Biochemist: How does a nanobody grip a mostly helical surface rich in glycine, alanine and larger hydrophobic residues, with few polar side chains to pair with? That is the problem at this site on a bacterial ABM domain-containing protein.

The target is: MKDQEITVVYKWTAKAEKGNELKAIYEQVEKQMKENEPGALRVDCFFNESTGVLLVLDLFKDSDALGFHLGTTAAGHFPELLQIAQPGPFLFCGEVPEQLQQAAIGMGLDATFAPKAFGFERSIV

The starting nanobody is: QLQLVESGGGLVQAGGSMRLSCAASRNVFNLTMGWHRQAPGKQRELVAKIWDKYPDYADSVKGRFTISRDNTKNTVYLQMNSLKVEDTAVYYCAARTIMRDLYYWGQGTQVTVSS

This is the structural model for those sequences.
């Protein structure tokens, strides 16, 4: 089950004085993911006020959940995000099928793909 | 260069169905493909788009229209069901690289829905 999970680590760098707008758009992205994307298991947003960098970590249950997010919620917000921020890079961690990799590249993402090599997860009760 | 050619438009009665086709001059499997429409006196609006196998629709057409693609034929389809008079428009095929703000447009095909 967890060997199908995909993590995406990426950033948006706000243009001058656009940090608050970038955060507000990503609050809407997070809300839409929470409401509409049950395969989006975790979303963490980290913002550096001095640099305007929004760093995002998404965890998807599998590649179909990733593709759904990219094709719906993400694609819907990318045009407005591009007006106020510089995208990327996008780091895709896990088993992303070749067709989906090519589709992400075709969308114009500055994408890097790496399958899992090793790791562990600690459960704390 | 990418050329897009629409076909399948015409006259149809309200409540009817119609299927539009968009033939691409080369492989488009990695692009976002879509249909836009422009009614008389109105601005061009997005109707449906598809990226990979993931479609997305304008609210006004959800449940009535279906976008699909056949990558072996470099062709995108718009199946339009339960047509209404307000669906009357010129329908344009588009190909897009969203992050690069790059569009390719077809010539358009007229769809007329009569009451």
């Amino acid at each position: 089950m967890k060997d199908q999970e995909i993590t995406v680590v990426y950033k948006w760098t706000a243009k001058a004085e656009k940090g608050n707008e970038l955060k507000a758009i990503y609050e809407q992205v997070e809300k839409q993911m929470k409401e509409n994307e049950p395969g989006a298991l975790r979303v963490d947003c980290f913002f550096n006020e001095s640099t305007g960098v929004l760093l995002v970590l998404d965890l998807f249950k599998d590649s179909d959940a990733l593709g759904f997010h990219l094709g719906t919620t993400a694609a819907g917000h990318f045009p407005e995000l591009l007006q106020i921020a510089q995208p990327g890079p996008f780091l895709f961690c896990g088993e992303v099928p070749e067709q989906l990799q090519q589709a992400a590249i075709g969308m114009g993402l500055d994408a890097t793909f790496a399958p899992k090599a090793f790791g562990f997860e600690r459960s704390i009760v | 260069q990418l050329q897009l050619v629409e076909s399948g438009g015409g006259l149809v009665q309200a409540g009817g169905s119609m299927r539009l086709s968009c033939a691409a001059s080369r492989n488009v499997f990695n692009l976002t493909m879509g249909w836009h429409r422009q009614a008389p006196g109105k601005q061009r609006e997005l109707v449906a788009k598809i990226w990979d196998k993931y479609p997305d629709y304008a609210d006004s057409v959800k449940g009535r229209f279906t976008i699909s693609r056949d990558n072996t034929k470099n062709t995108v389809y718009l199946q339009m069901n339960s047509l209404k008079v307000e669906d009357t428009a010129v329908y344009y095929c588009a190909a897009r690289t969203i992050m690069r703000d790059l569009y390719y447009w077809g010539q358009g095909t007229q769809v007329t829905v009569s009451s």

Structural biologist: The structures and binding outcomes here are all computed, with none measured. Numbering is sequential along each chain, not by an antibody scheme. Each design is compared with the best so far, the parent.

Biochemist: Were the binder to carry Tyr54 to Lys, in CDR2, how would it fare?

Structural biologist: Likely far worse than the parent. Tyr54 hydrogen-bonds to the target's Asp64 and rests against its Gly67 and Phe68. Lysine could in principle pair with that aspartate, but no reliable binding pose emerges, suggesting that charge cannot replace the ring.

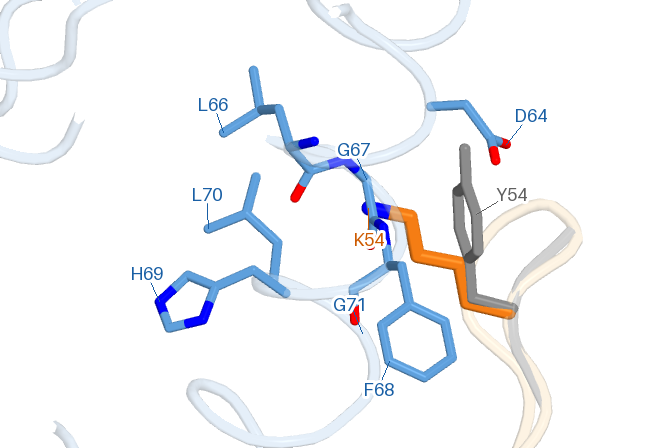
Tyr54 to Lys on the parent's pose, with the old side chain gray, the new one orange, and target residues including Asp64, Gly67 and Phe68 blue. Throughout, dashed lines are the polar contacts of just the one model drawn; only those that persist from model to model count as bonds in the text.

Biochemist: Tell me whether Asn30 to Leu, in CDR1, gains or loses affinity.

Structural biologist: It is predicted to lose a great deal. Asn30 lies against target Gly106. With a branched hydrocarbon replacing the amide, the binder cannot be placed with confidence, a larger effect than that contact explains.

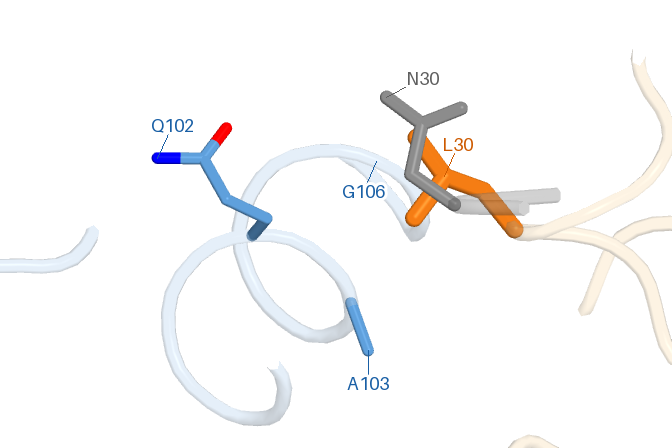
Asn30 to Leu, near target Gln102, Ala103 and Gly106.

Biochemist: What does Tyr54 to Gln do to the strength of the complex?

Structural biologist: It greatly weakens it in the prediction, leaving no dependable pose. Glutamine can hydrogen-bond, but probably cannot supply the broad face that tyrosine lays over target Gly67 and Phe68.

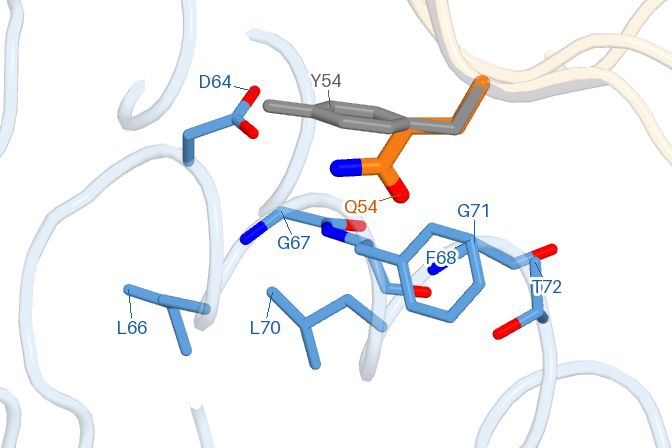
Tyr54 to Gln on the parent's pose, with target Asp64, Gly67 and Phe68.

Biochemist: How would Asn30 to Tyr fare?

Structural biologist: Likely on par with the parent, so Asn30 stays. Tyrosine touches target Gly106 as asparagine does. Both have a polar group that leucine lacks, which may be why both are tolerated.

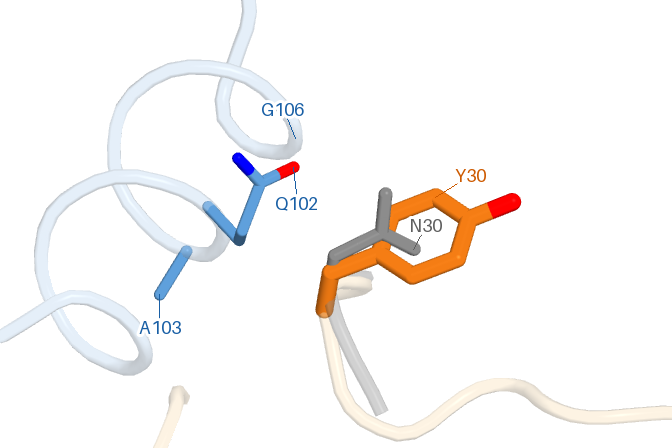
Asn30 to Tyr, near target Gln102, Ala103 and Gly106.

Biochemist: Does Thr97 to Arg, in CDR3, gain or lose affinity?

Structural biologist: It gains predicted affinity, and this design becomes the parent. Threonine only grazes target Gly106, Met107 and Gly108, where a helix gives way to a loop. Arginine lies along that stretch and hydrogen-bonds to the Gly106 backbone. Its reach plausibly helps where the main chain is the available polar partner.

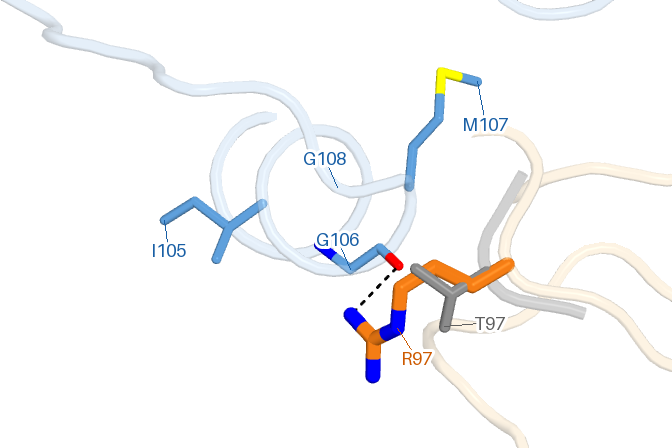
Thr97 to Arg, with target Gly106, Met107 and Gly108.

Biochemist: What does Ile98 to Pro do to the complex?

Structural biologist: It is expected to weaken it. Isoleucine contacts target Ala75 and Phe78, whereas proline meets Met107. The binder's Arg96 picks up target Ala75 and Pro79, but its Trp51 and Met99 lose hydrogen bonds to the backbone of target Ala103 and Met107, respectively. Proline's rigid ring may distort CDR3.

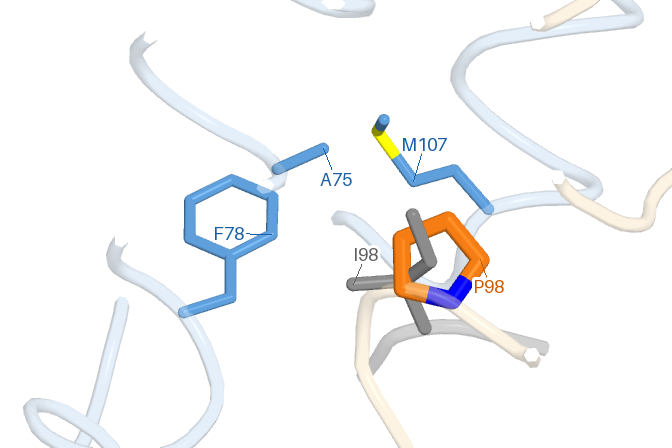
Ile98 to Pro, with target Ala75, Phe78 and Met107.

Biochemist: How would a design with Arg97 to Phe compare?

Structural biologist: Its predicted binding is worse. The ring cannot donate arginine's hydrogen bond to target Gly106 and only brushes that residue and Met107, so bulk alone seems insufficient.

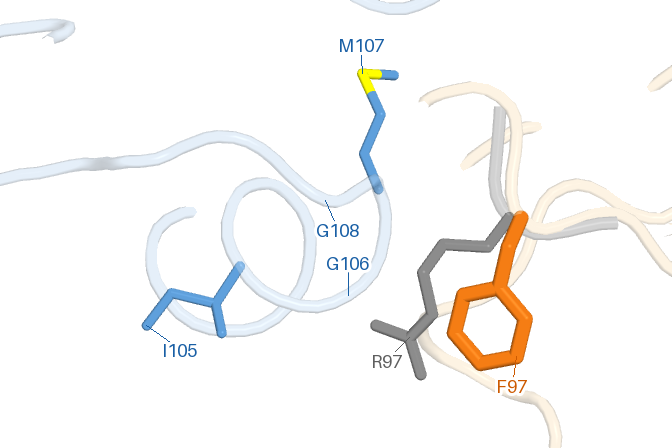
Arg97 to Phe, with target Gly106, Met107 and Gly108.

Biochemist: Is affinity gained or lost with Asp52 to Arg, in CDR2?

Structural biologist: The prediction is a heavy loss. Asp52 hydrogen-bonds to target Gln99 and touches Ala103. Arginine yields no convincing pose, perhaps because a long cation fits poorly against this helix.

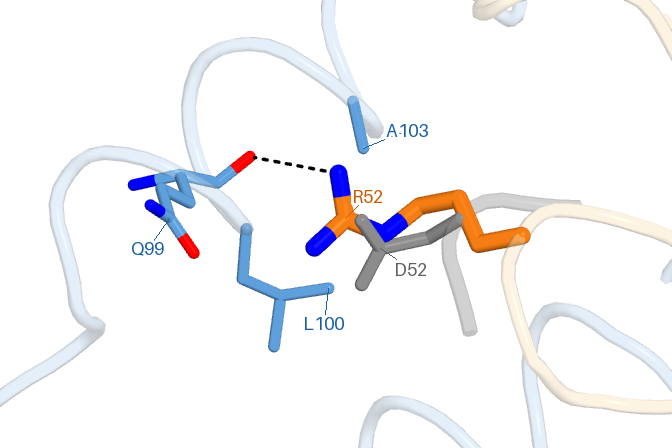
Asp52 to Arg, with target Gln99, Leu100 and Ala103.

Biochemist: What does Ile98 to Leu do to binding strength?

Structural biologist: Nothing notable is predicted, and Ile98 stays. Leucine keeps target Ala75 and Phe78 and adds Pro79 and Met107, with a hydrogen bond between backbones at the latter. Extra contacts need not mean a better design.

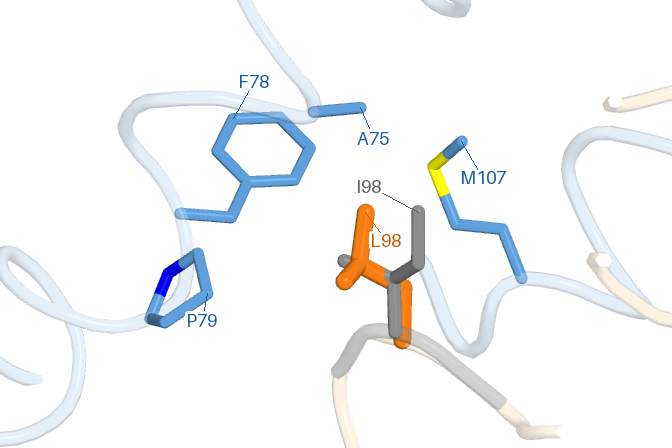
Ile98 to Leu, with target Ala75, Phe78, Pro79 and Met107.

Biochemist: Were CDR2 to carry Asp56 to Lys, how would the binder fare?

Structural biologist: Likely worse. Aspartate sits against target Thr72, while lysine only skims Gly76. Binder Tyr54 gains a hydrogen bond to the target's Asp64 backbone, but binder Asp52 loses touch with target Ala103, hinting at a shift in the loop.

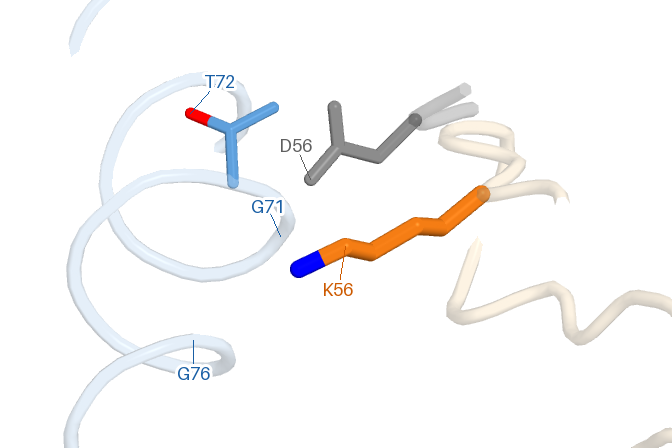
Asp56 to Lys, with target Gly71, Thr72 and Gly76.

Biochemist: Tell me whether Met99 to Ala, in CDR3, gains or loses affinity.

Structural biologist: Predicted affinity falls sharply, with no trustworthy pose. Met99 nestles among target Trp12, Phe78, Leu82, Pro87, Met107, Gly108 and Leu109, and its backbone hydrogen-bonds to that of Met107. Alanine presumably leaves this hydrophobic pocket unfilled.

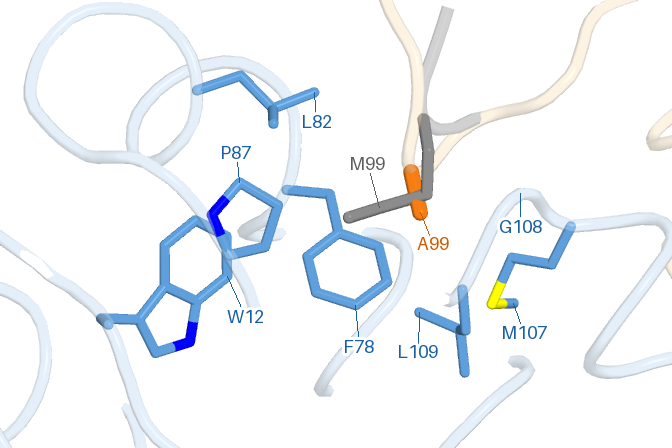
Met99 to Ala, with target Trp12, Phe78, Leu82, Met107 and Leu109.

Biochemist: And what does Met99 to Trp do?

Structural biologist: It severely weakens the modelled complex, again leaving the placement uncertain. Tryptophan is hydrophobic but broad and rigid, and the pocket around target Phe78 and Leu82 may need methionine's slim, flexible chain.

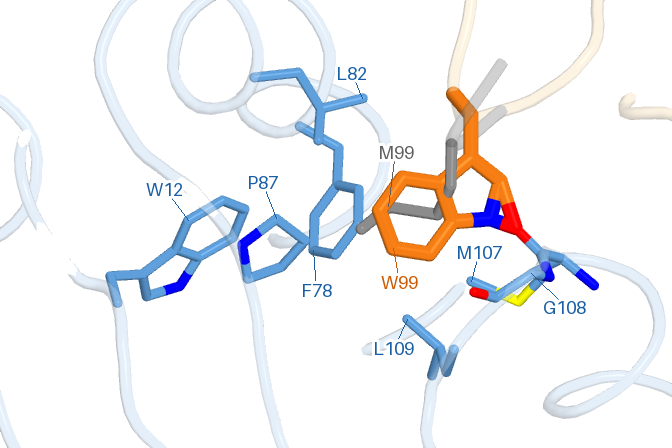
Met99 to Trp, with target Trp12, Phe78, Leu82, Met107 and Leu109.

Biochemist: How would Arg97 to Leu compare with the parent?

Structural biologist: Likely worse. Leucine keeps only target Met107, giving up the Gly106 hydrogen bond. Binder Lys49 gains a hydrogen bond to the target backbone at Gly71, while binder Trp51 loses its own at Ala103. As with phenylalanine, a nonpolar side chain seems a poor substitute.

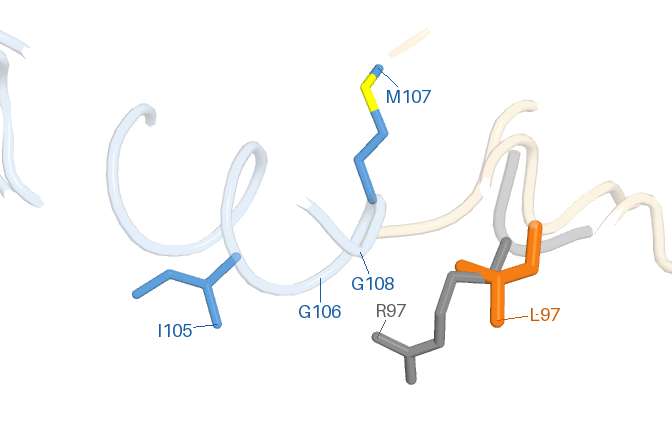
Arg97 to Leu, with target Gly106, Met107 and Gly108.

Biochemist: Does Tyr54 to Ser gain or lose affinity?

Structural biologist: A large loss is predicted, with no credible pose. Serine keeps a hydroxyl but probably cannot reach target Asp64 while covering Gly67 and Phe68. Like lysine and glutamine, it lacks the ring.

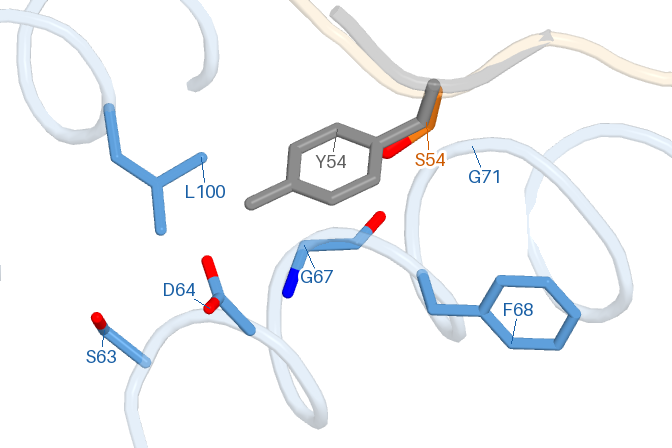
Tyr54 to Ser on the parent's pose, with target Asp64, Gly67 and Phe68.

Biochemist: What does Asp52 to Phe do to the complex?

Structural biologist: It is predicted to strengthen it, and joins Arg97 in the parent. Phenylalanine lies against target Gln99, Leu100 and Ala103. The hydrogen bond to Gln99 goes, as does the salt bridge from binder Lys53 to target Asp64, so nonpolar packing apparently outweighs both.

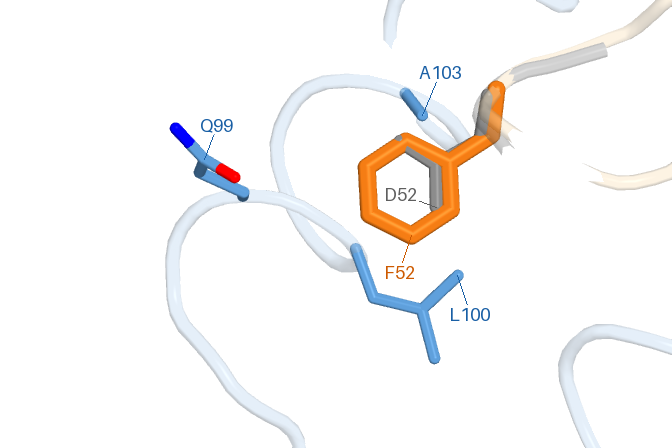
Asp52 to Phe, with target Gln99, Leu100 and Ala103.

Biochemist: How would the binder fare with Thr32 to Leu, in CDR1?

Structural biologist: Likely better, and the change is carried forward. Threonine makes no consistent contact, and leucine only grazes target Gly71 and Ala75, so the benefit may be indirect. Binder Phe29 now meets target Ala103, binder Asp101 meets target Pro79, and binder Arg96 hydrogen-bonds to the target's Ala75 backbone. In exchange, the binder's Trp51 and Arg97 lose their hydrogen bonds to the target backbone, and its Ile98 loses contact with Pro79.

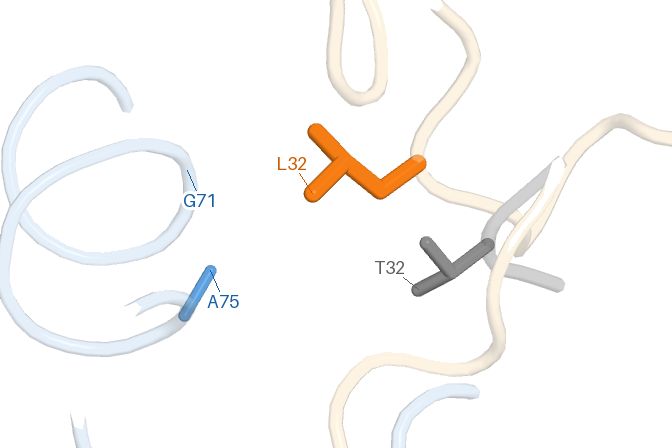
Thr32 to Leu, with target Gly71 and Ala75.

Biochemist: Is affinity gained or lost with Phe52 to Tyr?

Structural biologist: Much is lost in the prediction. Tyrosine keeps target Gln99, Leu100 and Ala103 and even hydrogen-bonds to Gln99, so the contacts do not explain the drop.

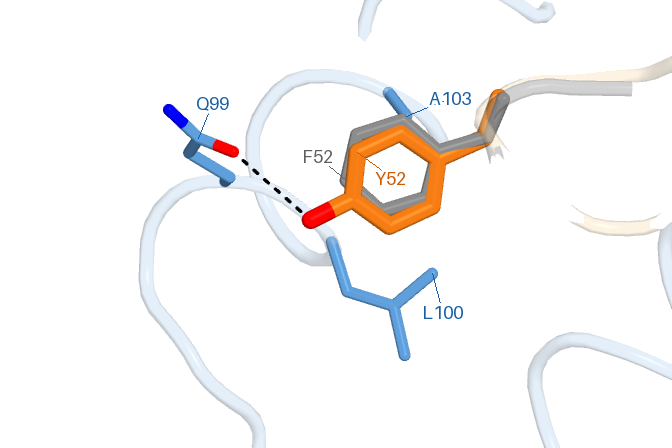
Phe52 to Tyr, with target Gln99, Leu100 and Ala103.

Biochemist: What does Phe52 to Glu do to binding strength?

Structural biologist: It is expected to lower it. Glutamate leaves target Leu100 and scarcely reaches Gln99 and Ala103. Binder Trp51 also loses target Gly67, and binder Tyr54 its hydrogen bond to target Asp64, so the phenyl ring may help seat its neighbours.

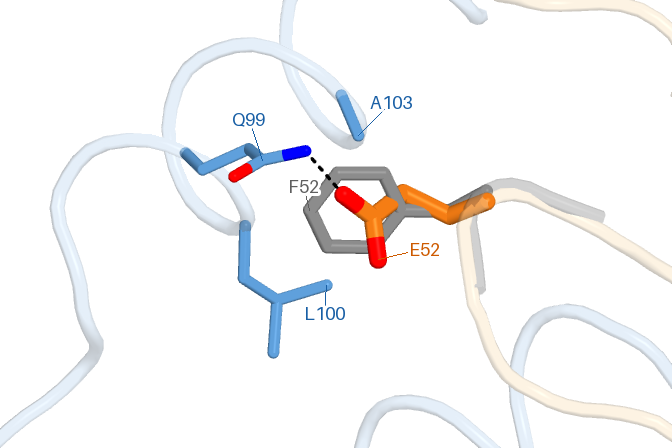
Phe52 to Glu, with target Gln99, Leu100 and Ala103.

Biochemist: Were the binder to carry Asp56 to Glu, how would it fare?

Structural biologist: Likely far worse. In this parent, Asp56 touches target Phe68 and Thr72. Glutamate keeps only Thr72, although binder Lys53 regains its salt bridge to target Asp64. The charge is unchanged, which points to the extra length as the problem.

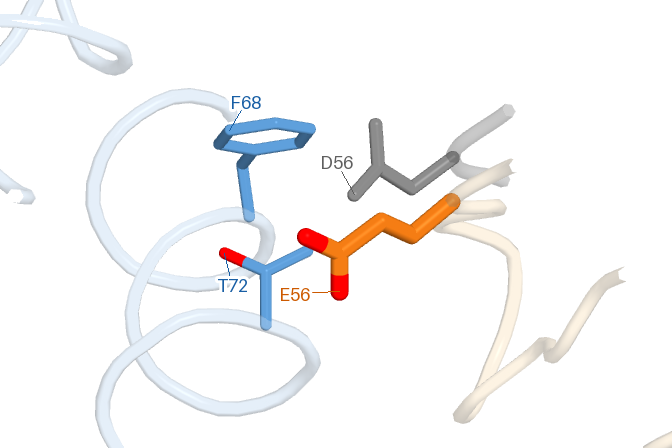
Asp56 to Glu, with target Phe68 and Thr72.

Biochemist: Which design comes out best overall?

Structural biologist: The one combining Thr97 to Arg, Asp52 to Phe and Thr32 to Leu. It is predicted to bind far better than the start, with moderate confidence in its interface.

Its sequence is: QLQLVESGGGLVQAGGSMRLSCAASRNVFNLLMGWHRQAPGKQRELVAKIWFKYPDYADSVKGRFTISRDNTKNTVYLQMNSLKVEDTAVYYCAARRIMRDLYYWGQGTQVTVSS

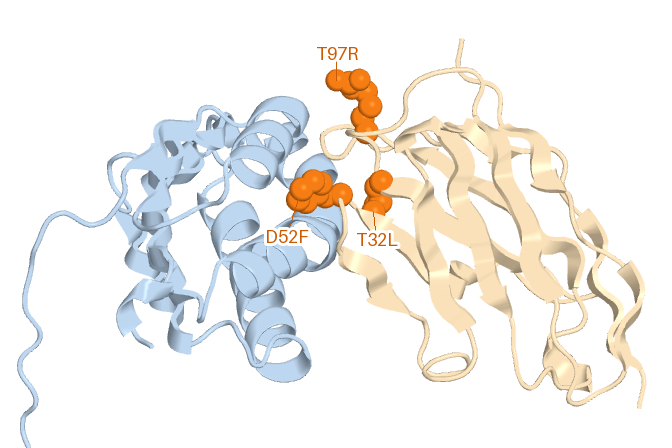
The final complex, target pale blue and binder pale orange, with the changed side chains Leu32, Phe52 and Arg97 as orange spheres.

Biochemist: So what does this target want from a binder?

Structural biologist: The predictions favor CDR2 aromatics against the helices: Tyr54 over target Gly67 and Phe68 with a hydrogen bond to Asp64, and Phe52 against target Leu100 and Ala103. Binder Trp51 spans both helices, though no change tests it. In CDR3 they favor flexible Met99 in the hydrophobic pocket and isoleucine or leucine at 98. Arginine is preferred at 97, although its hydrogen bond is absent from the final model. Around these, the binder does best with short Asp56, Leu32, and asparagine or tyrosine at 30.

They disfavor removing the ring at 54, a much smaller or bulkier residue at 99, proline at 98, nonpolar replacements at 97, leucine at 30, longer charged side chains at 56, and a charge or added hydroxyl at 52.